A phenylalanine on one helix of GTP pyrophosphokinase from Anaerofustis, with a methionine and a tyrosine beside it, forms the greasy centre of the site addressed by this 77-residue minibinder. All structures and binding outcomes here are computational estimates, and none has been measured.

Target sequence: MDINSPMIKKAINLAFNAHEGQTDKGGMAYIMHPFYIESKLNEEDEIITALLHDTLEDSNLTKEDLLNEGFSTDIIEAIDTLTKKQDDYFDYIYKVKKNDLARKIKLLDLKHNMDLTRLEKITNKDIKRNERYKKAIEILNGDYK

Starting binder: MKLTESDKRFFRAILLGLEVNGRITEEQAEAIARMFFAYENGDFDLDDLLEYLPEEDRAEFKEFMKAFFKYVEKDNQ

The two are predicted to dock like this:
Amino acid sequence: MDINSPMIKKAINLAFNAHEGQTDKGGMAYIMHPFYIESKLNEEDEIITALLHDTLEDSNLTKEDLLNEGFSTDIIEAIDTLTKKQDDYFDYIYKVKKNDLARKIKLLDLKHNMDLTRLEKITNKDIKRNERYKKAIEILNGDYK
Amino acid sequence: MKLTESDKRFFRAILLGLEVNGRITEEQAEAIARMFFAYENGDFDLDDLLEYLPEEDRAEFKEFMKAFFKYVEKDNQ
């Protein structure tokens, strides 16, 4: 990660503010999730996409805001693709599969979210959600492997 | 505990978030990082890091550190 990149610094600032006061299912500050995901990536567009991947869903930020901040249309399109717009989960996953940048971020997101050891208490709902996530990973990996 | 390069990037993102939001200075962020990465060869002491933070930010930073170690611990299996 190039910590001195102006666009990465901007993405960190936007993500930090967008998720302020939000918590994940395990009760931890939500901002830790995008920071953790981006730490696994090396390319600037991947890092920025990971940092901002939930901001259109979970904050007041818009695609126009991201464009005005100077993010590339490829990054904005990937973030938009990652933003769930339909009730059918697997239709969403197939949409994500068609965007290479979004696909890469979603695979990391799913692998992280499947880690039941991060939860203090595991419920049947958590187990069923993991089964859905396993299927999503198979769909995202299935075309060319 | 031995930190990977990914773990160090994760910790730096937390510090940079605080820095660009005006919660800490660049100098404070560098001091915290330098001190924390020195601990990878010895025992961690959170109180030493907290001295570099304004008092009003210490509780939040403690929560970030708890989350950080929980994430890093899971990666180590």

That phenylalanine is the target's F35, and its neighbours are M32 and Y36. The binder's helix 1 crosses this patch, running from target S39 and K40 toward target F16 and N17. Its helix 4 lies along target M28, M32, Y36 and H112. Mutations are always in the binder, and each variant is compared with the incumbent, the best design so far.

The first variant is F10→W + A67→L. F10 rests on target M32, F35 and Y36, and A67 on target M28 and M32. Relative to the starting design, the pair sharply reduces predicted binding. No reliable bound arrangement emerges. Both mutations add bulk around target M32, so crowding is plausible, though either could be responsible.

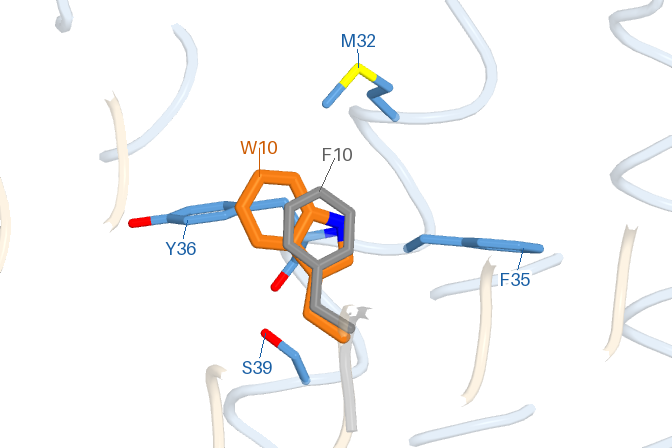
F10→W beside target M32, F35, Y36 and S39, with the old side chain gray, the new one orange and target residues blue. Here and below, any dashes link polar atoms that lie close in one sampled model; the text follows the consensus of the predictions, so the two can differ.

In F64→W + K70→Y, the outgoing phenylalanine touches target F16, A29, I31 and M32, and the lysine touches target M28. With these mutations, the binder is predicted to bind about as tightly as before. W64 loses target I31, while Y70 keeps M28 and adds hydrogen bonds to target D115, T117 and the R118 backbone. The extra bonds bring no net benefit, and the starting design stays.

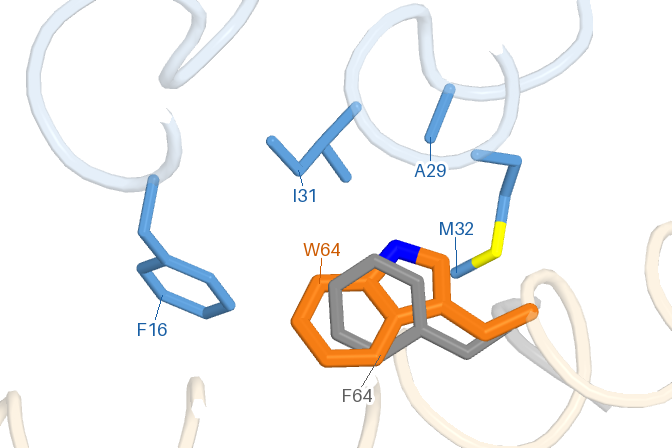
F64→W with target F16, A29, I31 and M32.

A13→T + A67→V enlarges two alanines, the first against target F35 and the second against target M28 and M32. The pair strengthens modelled binding and becomes the incumbent. T13 adds contact with target I12 and hydrogen-bonds to target E38, while V67 keeps both methionines. Threonine offers a methyl and a hydroxyl, which may suit this border between greasy and charged surface, but valine could contribute too.

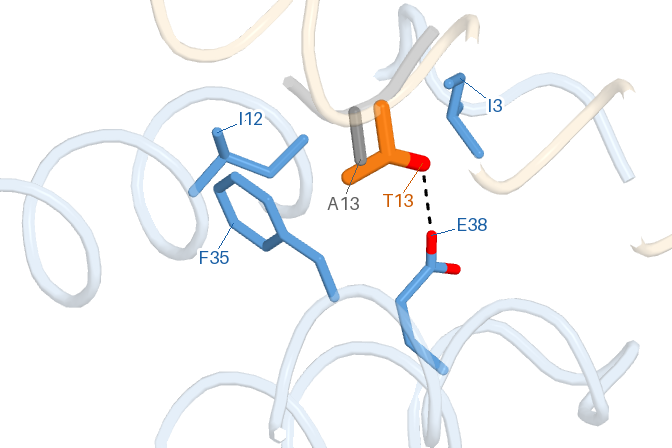
A13→T with target I3, I12, F35 and E38.

F10→L + V20→I + F64→L alters the binder's contacts with the central patch, with target K9 and N13, and with target F16, A29, I31 and M32, respectively. The set probably makes no difference to computed binding and is not kept. L10 and I20 retain their partners, while L64 holds only target M32. Neither aromatic ring appears essential.

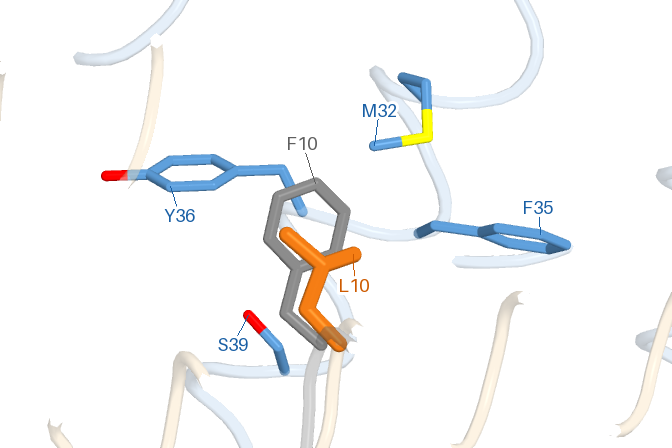
F10→L with target M32, F35, Y36 and S39.

L18→K + K74→L replaces a leucine touching target F16 and a lysine salt-bridged to target D115. Within the binder, this change greatly decreases predicted affinity, and the complex can no longer be modelled with confidence. A charge at position 18 could disturb hydrophobic packing or the binder's own fold, but the lost salt bridge is also a candidate.

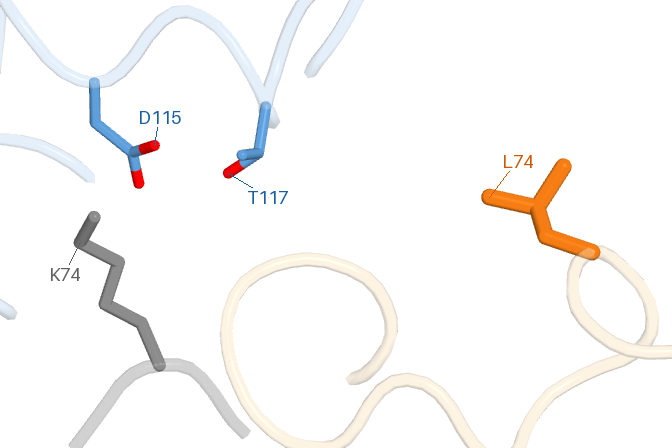
K74→L with target D115 and T117, the variant overlaid on the earlier design's pose.

In the incumbent, S6 hydrogen-bonds to target K40, while D75 forms a salt bridge with that lysine and a hydrogen bond to target Y36. Under S6→N + D75→L, the interface is expected to become much weaker. N6 only grazes the target, and L75 leans on target Y36 and D115 without any polar bond. Binder Y71 also loses its hydrogen bond to target H112. Leaving K40 without either partner is a likely cost.

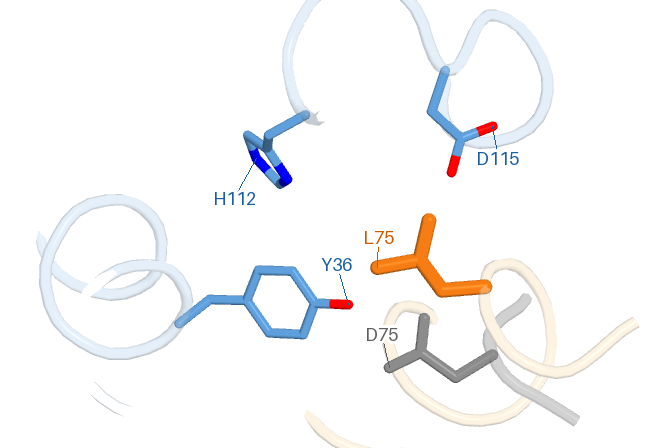
D75→L with target Y36, H112 and D115, the old binder overlaid on the new pose.

T13→A + G17→A + V67→A restores two alanines, at the target E38 hydrogen bond and the methionine contact, and adds a methyl where glycine scarcely reaches target I12, F16 and F35. The effect on predicted binding is essentially nil, so the incumbent stands. A13 loses target I12 and E38, while A17 meets target F16 and F35. This is simply the starting design plus G17→A, which suggests that the new methyl, and perhaps a steadier helix, offsets the reversions.

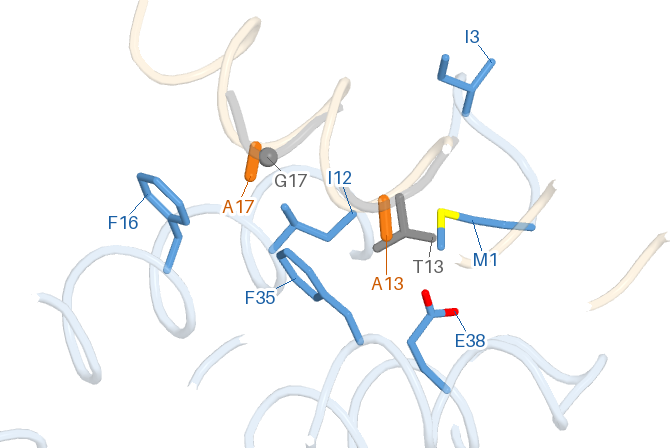
T13→A and G17→A with target M1, I3, I12, F16, F35 and E38.

F10→M + G17→A + K66→E changes the ring on the central patch, the same glycine, and a lysine with no stable target partner. With this set, the modelled binder holds the target more tightly, and all three mutations are carried forward. M10 keeps target M32, F35 and Y36, A17 again meets both target phenylalanines, and binder I14 gains target F35. E66 has no lasting contact. Closer packing around F35 is a plausible explanation, though no mutation is isolated.

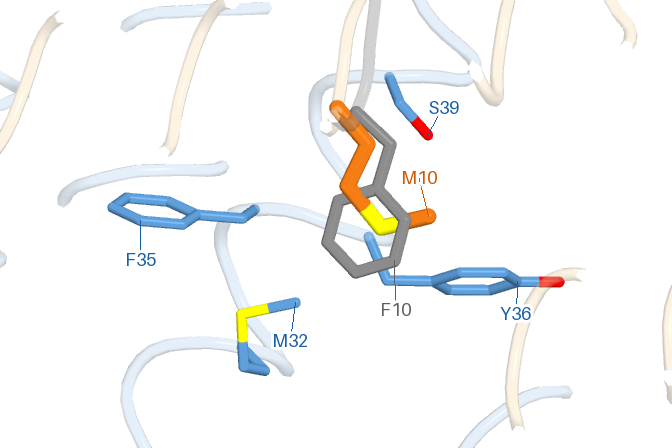
F10→M with target M32, F35, Y36 and S39.

Next is E60→Q + F64→L + K74→Q. E60 skims target F16, F64 spans target F16, A29, I31 and M32, and K74 lies against target D115. The combination strengthens predicted binding and becomes the incumbent. Both glutamines make only glancing contacts, L64 keeps just target M32, and binder R23 gains a salt bridge to target E20. Removing a negative charge near E20 may help, but the contacts do not clearly explain the gain.

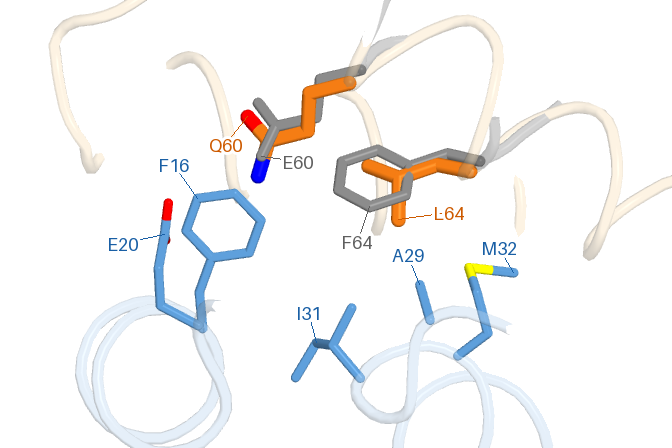
F64→L and E60→Q with target F16, E20, A29, I31 and M32.

In R9→Q + M10→S + E66→A, the outgoing arginine hydrogen-bonds to the backbone of target E38, S39 and L41 and forms a salt bridge with E38. M10 covers the central patch, and E66 brushes target M28. The set probably leaves computed binding unchanged and is not adopted. Q9 keeps the backbone bonds to target E38 and L41 and hydrogen-bonds to the E38 side chain, so it may stand in for arginine. S10 hardly reaches the patch, a tolerance the contacts do not explain.

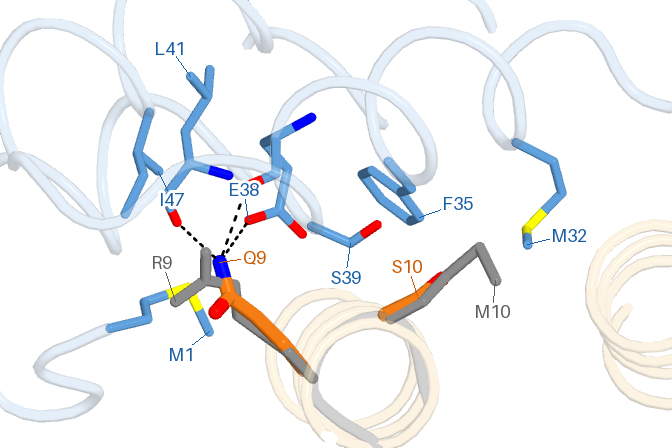
R9→Q and M10→S with target M1, M32, F35, E38, S39, L41 and I47.

R9→Q + L64→I + Y71→H repeats the arginine mutation and replaces a leucine on target M32 and a tyrosine spanning target M32, Y36 and H112. This change greatly decreases the binder's predicted affinity. Q9 behaves as before and I64 keeps M32, but H71 retains only target Y36, and binder D75 loses its hold on that residue. The smaller, more polar ring at 71 is the leading suspect, although a branched isoleucine could also strain helix 4.

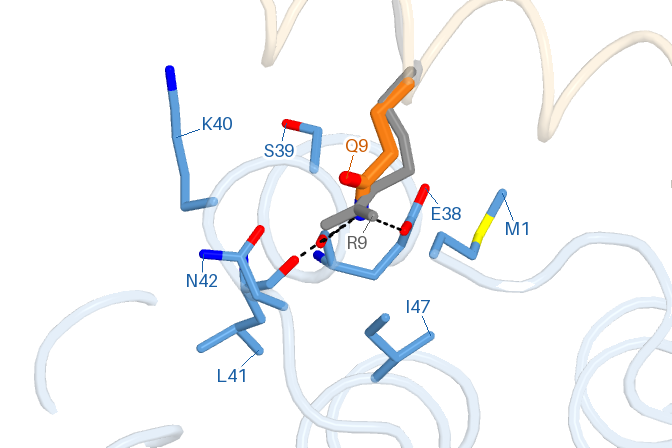
R9→Q with target M1, E38, S39, K40, L41, N42 and I47.

R12→W + L64→K + D75→W replaces an arginine just within reach of target I3, the leucine on target M32, and the aspartate bonded to target Y36 and K40. Under these mutations, the modelled interface becomes far weaker, with no dependable docking. A charge against methionine and the loss of the aspartate's polar bonds are both plausible causes.

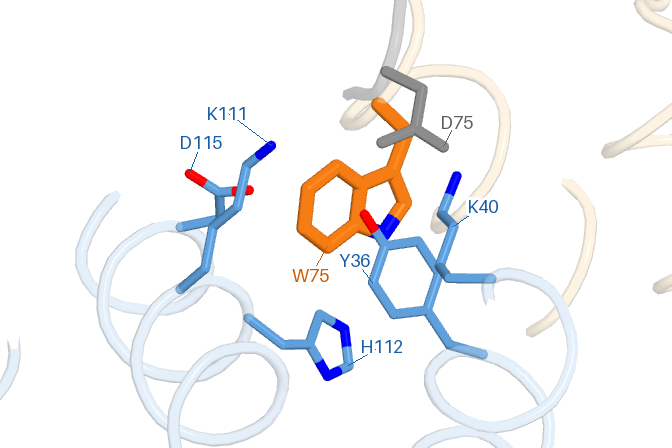
D75→W with target Y36, K40, K111, H112 and D115, the variant overlaid on the earlier design's pose.

V20→I + Q74→L changes a valine on target K9 and N13 and a glutamine loosely near target H112, D115 and R118. The pair does essentially nothing to predicted binding and is left behind. I20 keeps the same partners, while L74 gains target D115, L116 and L119. Leucine is evidently tolerated at 74 here, which points toward L18→K as the cause of the earlier loss with L18→K + K74→L.

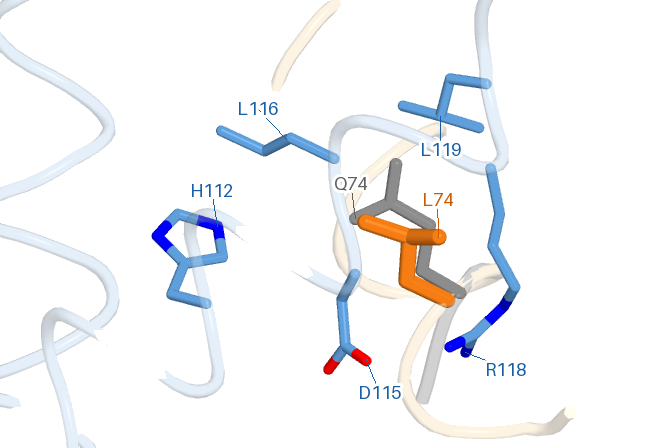
Q74→L with target H112, D115, L116, R118 and L119.

Binder R23 forms a salt bridge with target E20, and V67 sits against target M28 and M32. With R23→K + V67→S, the binder is predicted to bind less tightly. K23 finds no steady partner. S67 hydrogen-bonds to the backbone of target A29 but loses M32, as does binder M10. The new bond apparently cannot repay the missing salt bridge and nonpolar contact.

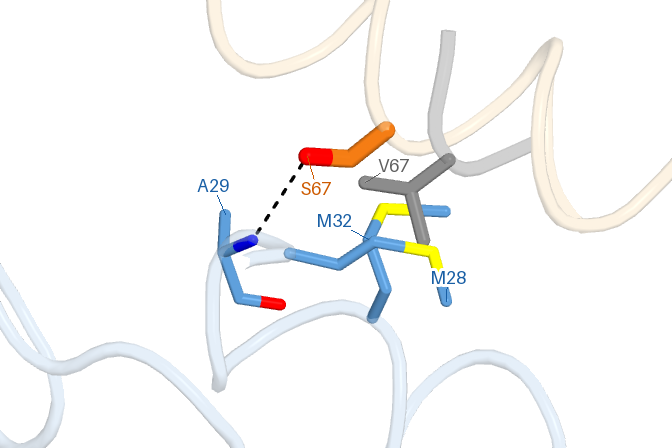
V67→S with target M28, A29 and M32.

R9→A + A17→T + E66→D alters the arginine bonded around target E38, the alanine against target F16 and F35, and the glutamate near target M28. The set weakens computed binding. A9 only touches target S39, and D66 has no stable contact. T17 trades target F35 for I12, while binder N21 loses its hydrogen bonds to target N13 and N17. Alanine cannot donate side-chain hydrogen bonds as glutamine does, and threonine may displace helix 1.

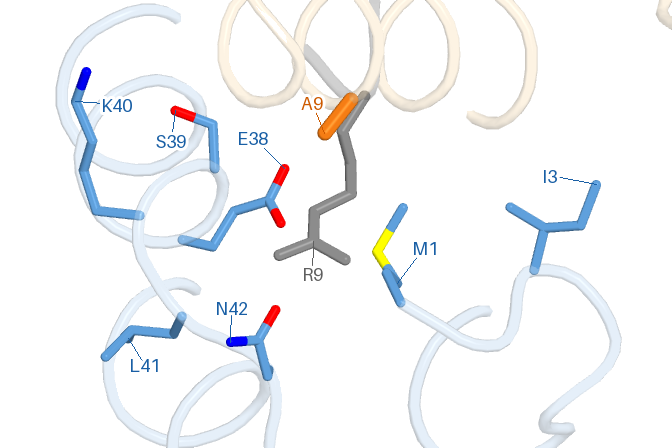
R9→A with target M1, I3, E38, S39, K40, L41 and N42.

L16→A + E66→P replaces a leucine lying across target I3, K9 and I12, along with that peripheral glutamate. The pair probably impairs binding severely, according to the prediction. A16 reaches only target I3, and P66 makes no lasting contact. Lost hydrophobic coverage is one likely cause, but proline could also distort helix 4.

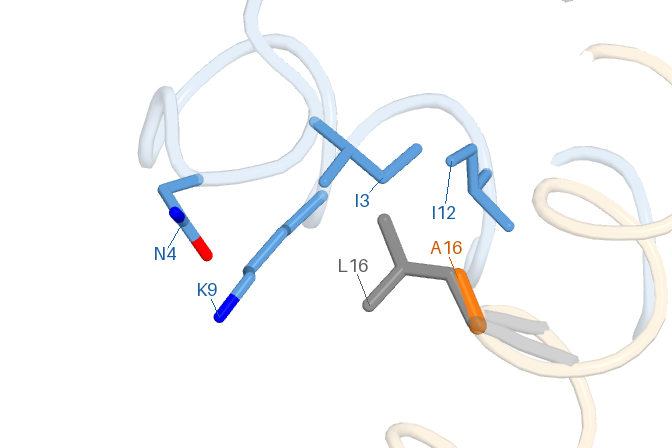
L16→A with target I3, N4, K9 and I12.

L16→R + A17→R changes the same leucine and the alanine against target F16 and F35. Predicted affinity decreases steeply. R16 keeps the leucine's partners and adds hydrogen bonds to target N4 and the I3 backbone. R17 bonds to target N17 but loses F35, and binder N21 loses target F16 and N17. Two long cations probably suit this largely nonpolar surface poorly, especially near target K9.

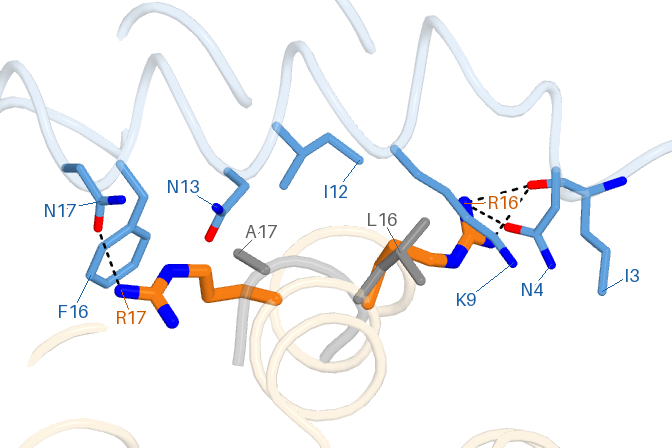
L16→R and A17→R with target I3, N4, K9, I12, N13, F16 and N17.

M10→F + E63→N + Q74→E changes the methionine on the central patch, a glutamate touching target A29, and the glutamine near target D115. Under this set, the interface is expected to become much weaker. F10 touches the same residues as methionine, N63 loses A29, and E74 sits loosely by D115. The binder's I14 loses target F35, and its R23 loses the salt bridge to target E20. Repulsion between E74 and D115 may contribute. Phenylalanine served in earlier incumbents, so its share is uncertain.

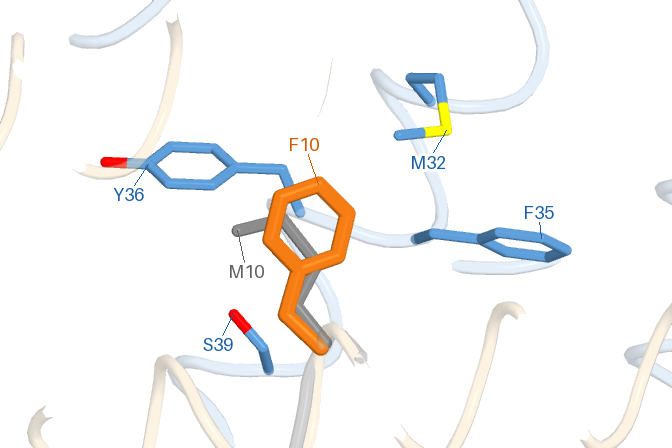
M10→F with target M32, F35, Y36 and S39.

The best design overall is the incumbent established by E60→Q + F64→L + K74→Q, which also carries F10→M, A13→T, G17→A, K66→E and A67→V. It is predicted to bind far better than the starting design, with a confidently modelled interface.

Final binder: MKLTESDKRMFRTILLALEVNGRITEEQAEAIARMFFAYENGDFDLDDLLEYLPEEDRAQFKELMEVFFKYVEQDNQ

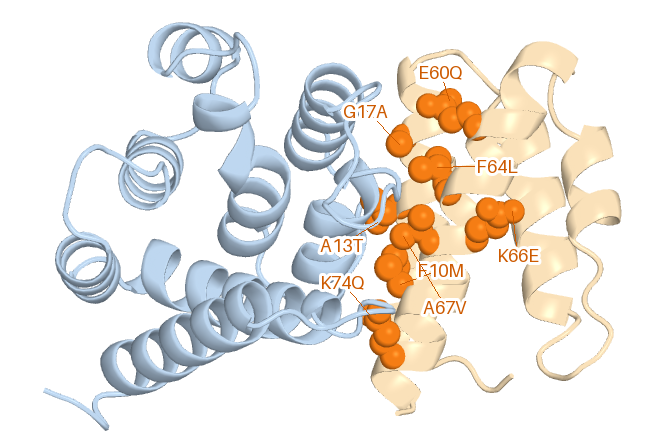
The final complex, with the target pale blue, the binder pale orange and side chains that differ from the start shown as orange spheres.

The predictions favor modest, mostly nonpolar side chains over target M28, M32 and F35: methionine at binder position 10, threonine at 13, isoleucine at 14, alanine at 17, leucine at 64 and valine at 67. They also favor keeping binder L16 across target I3 and I12, binder L18, and binder Y71 across target M32, Y36 and H112. Around this core, the preferred polar contacts are arginine or glutamine at 9 for the target backbone near E38, N21 for target N13 and N17, R23 for target E20, and D75 for target Y36 and K40. Positions 10, 20 and 74 allow some variety.

Because mutations came in groups, the warnings are inferences. The predictions argue against enlarging 10 and 67 together, placing positive charges at 16, 17, 18 or 64, making 75 hydrophobic, and putting proline in helix 4. Extra contacts near target D115 bring no predicted gain, so the packing around F35 and the polar bonds at its rim deserve priority.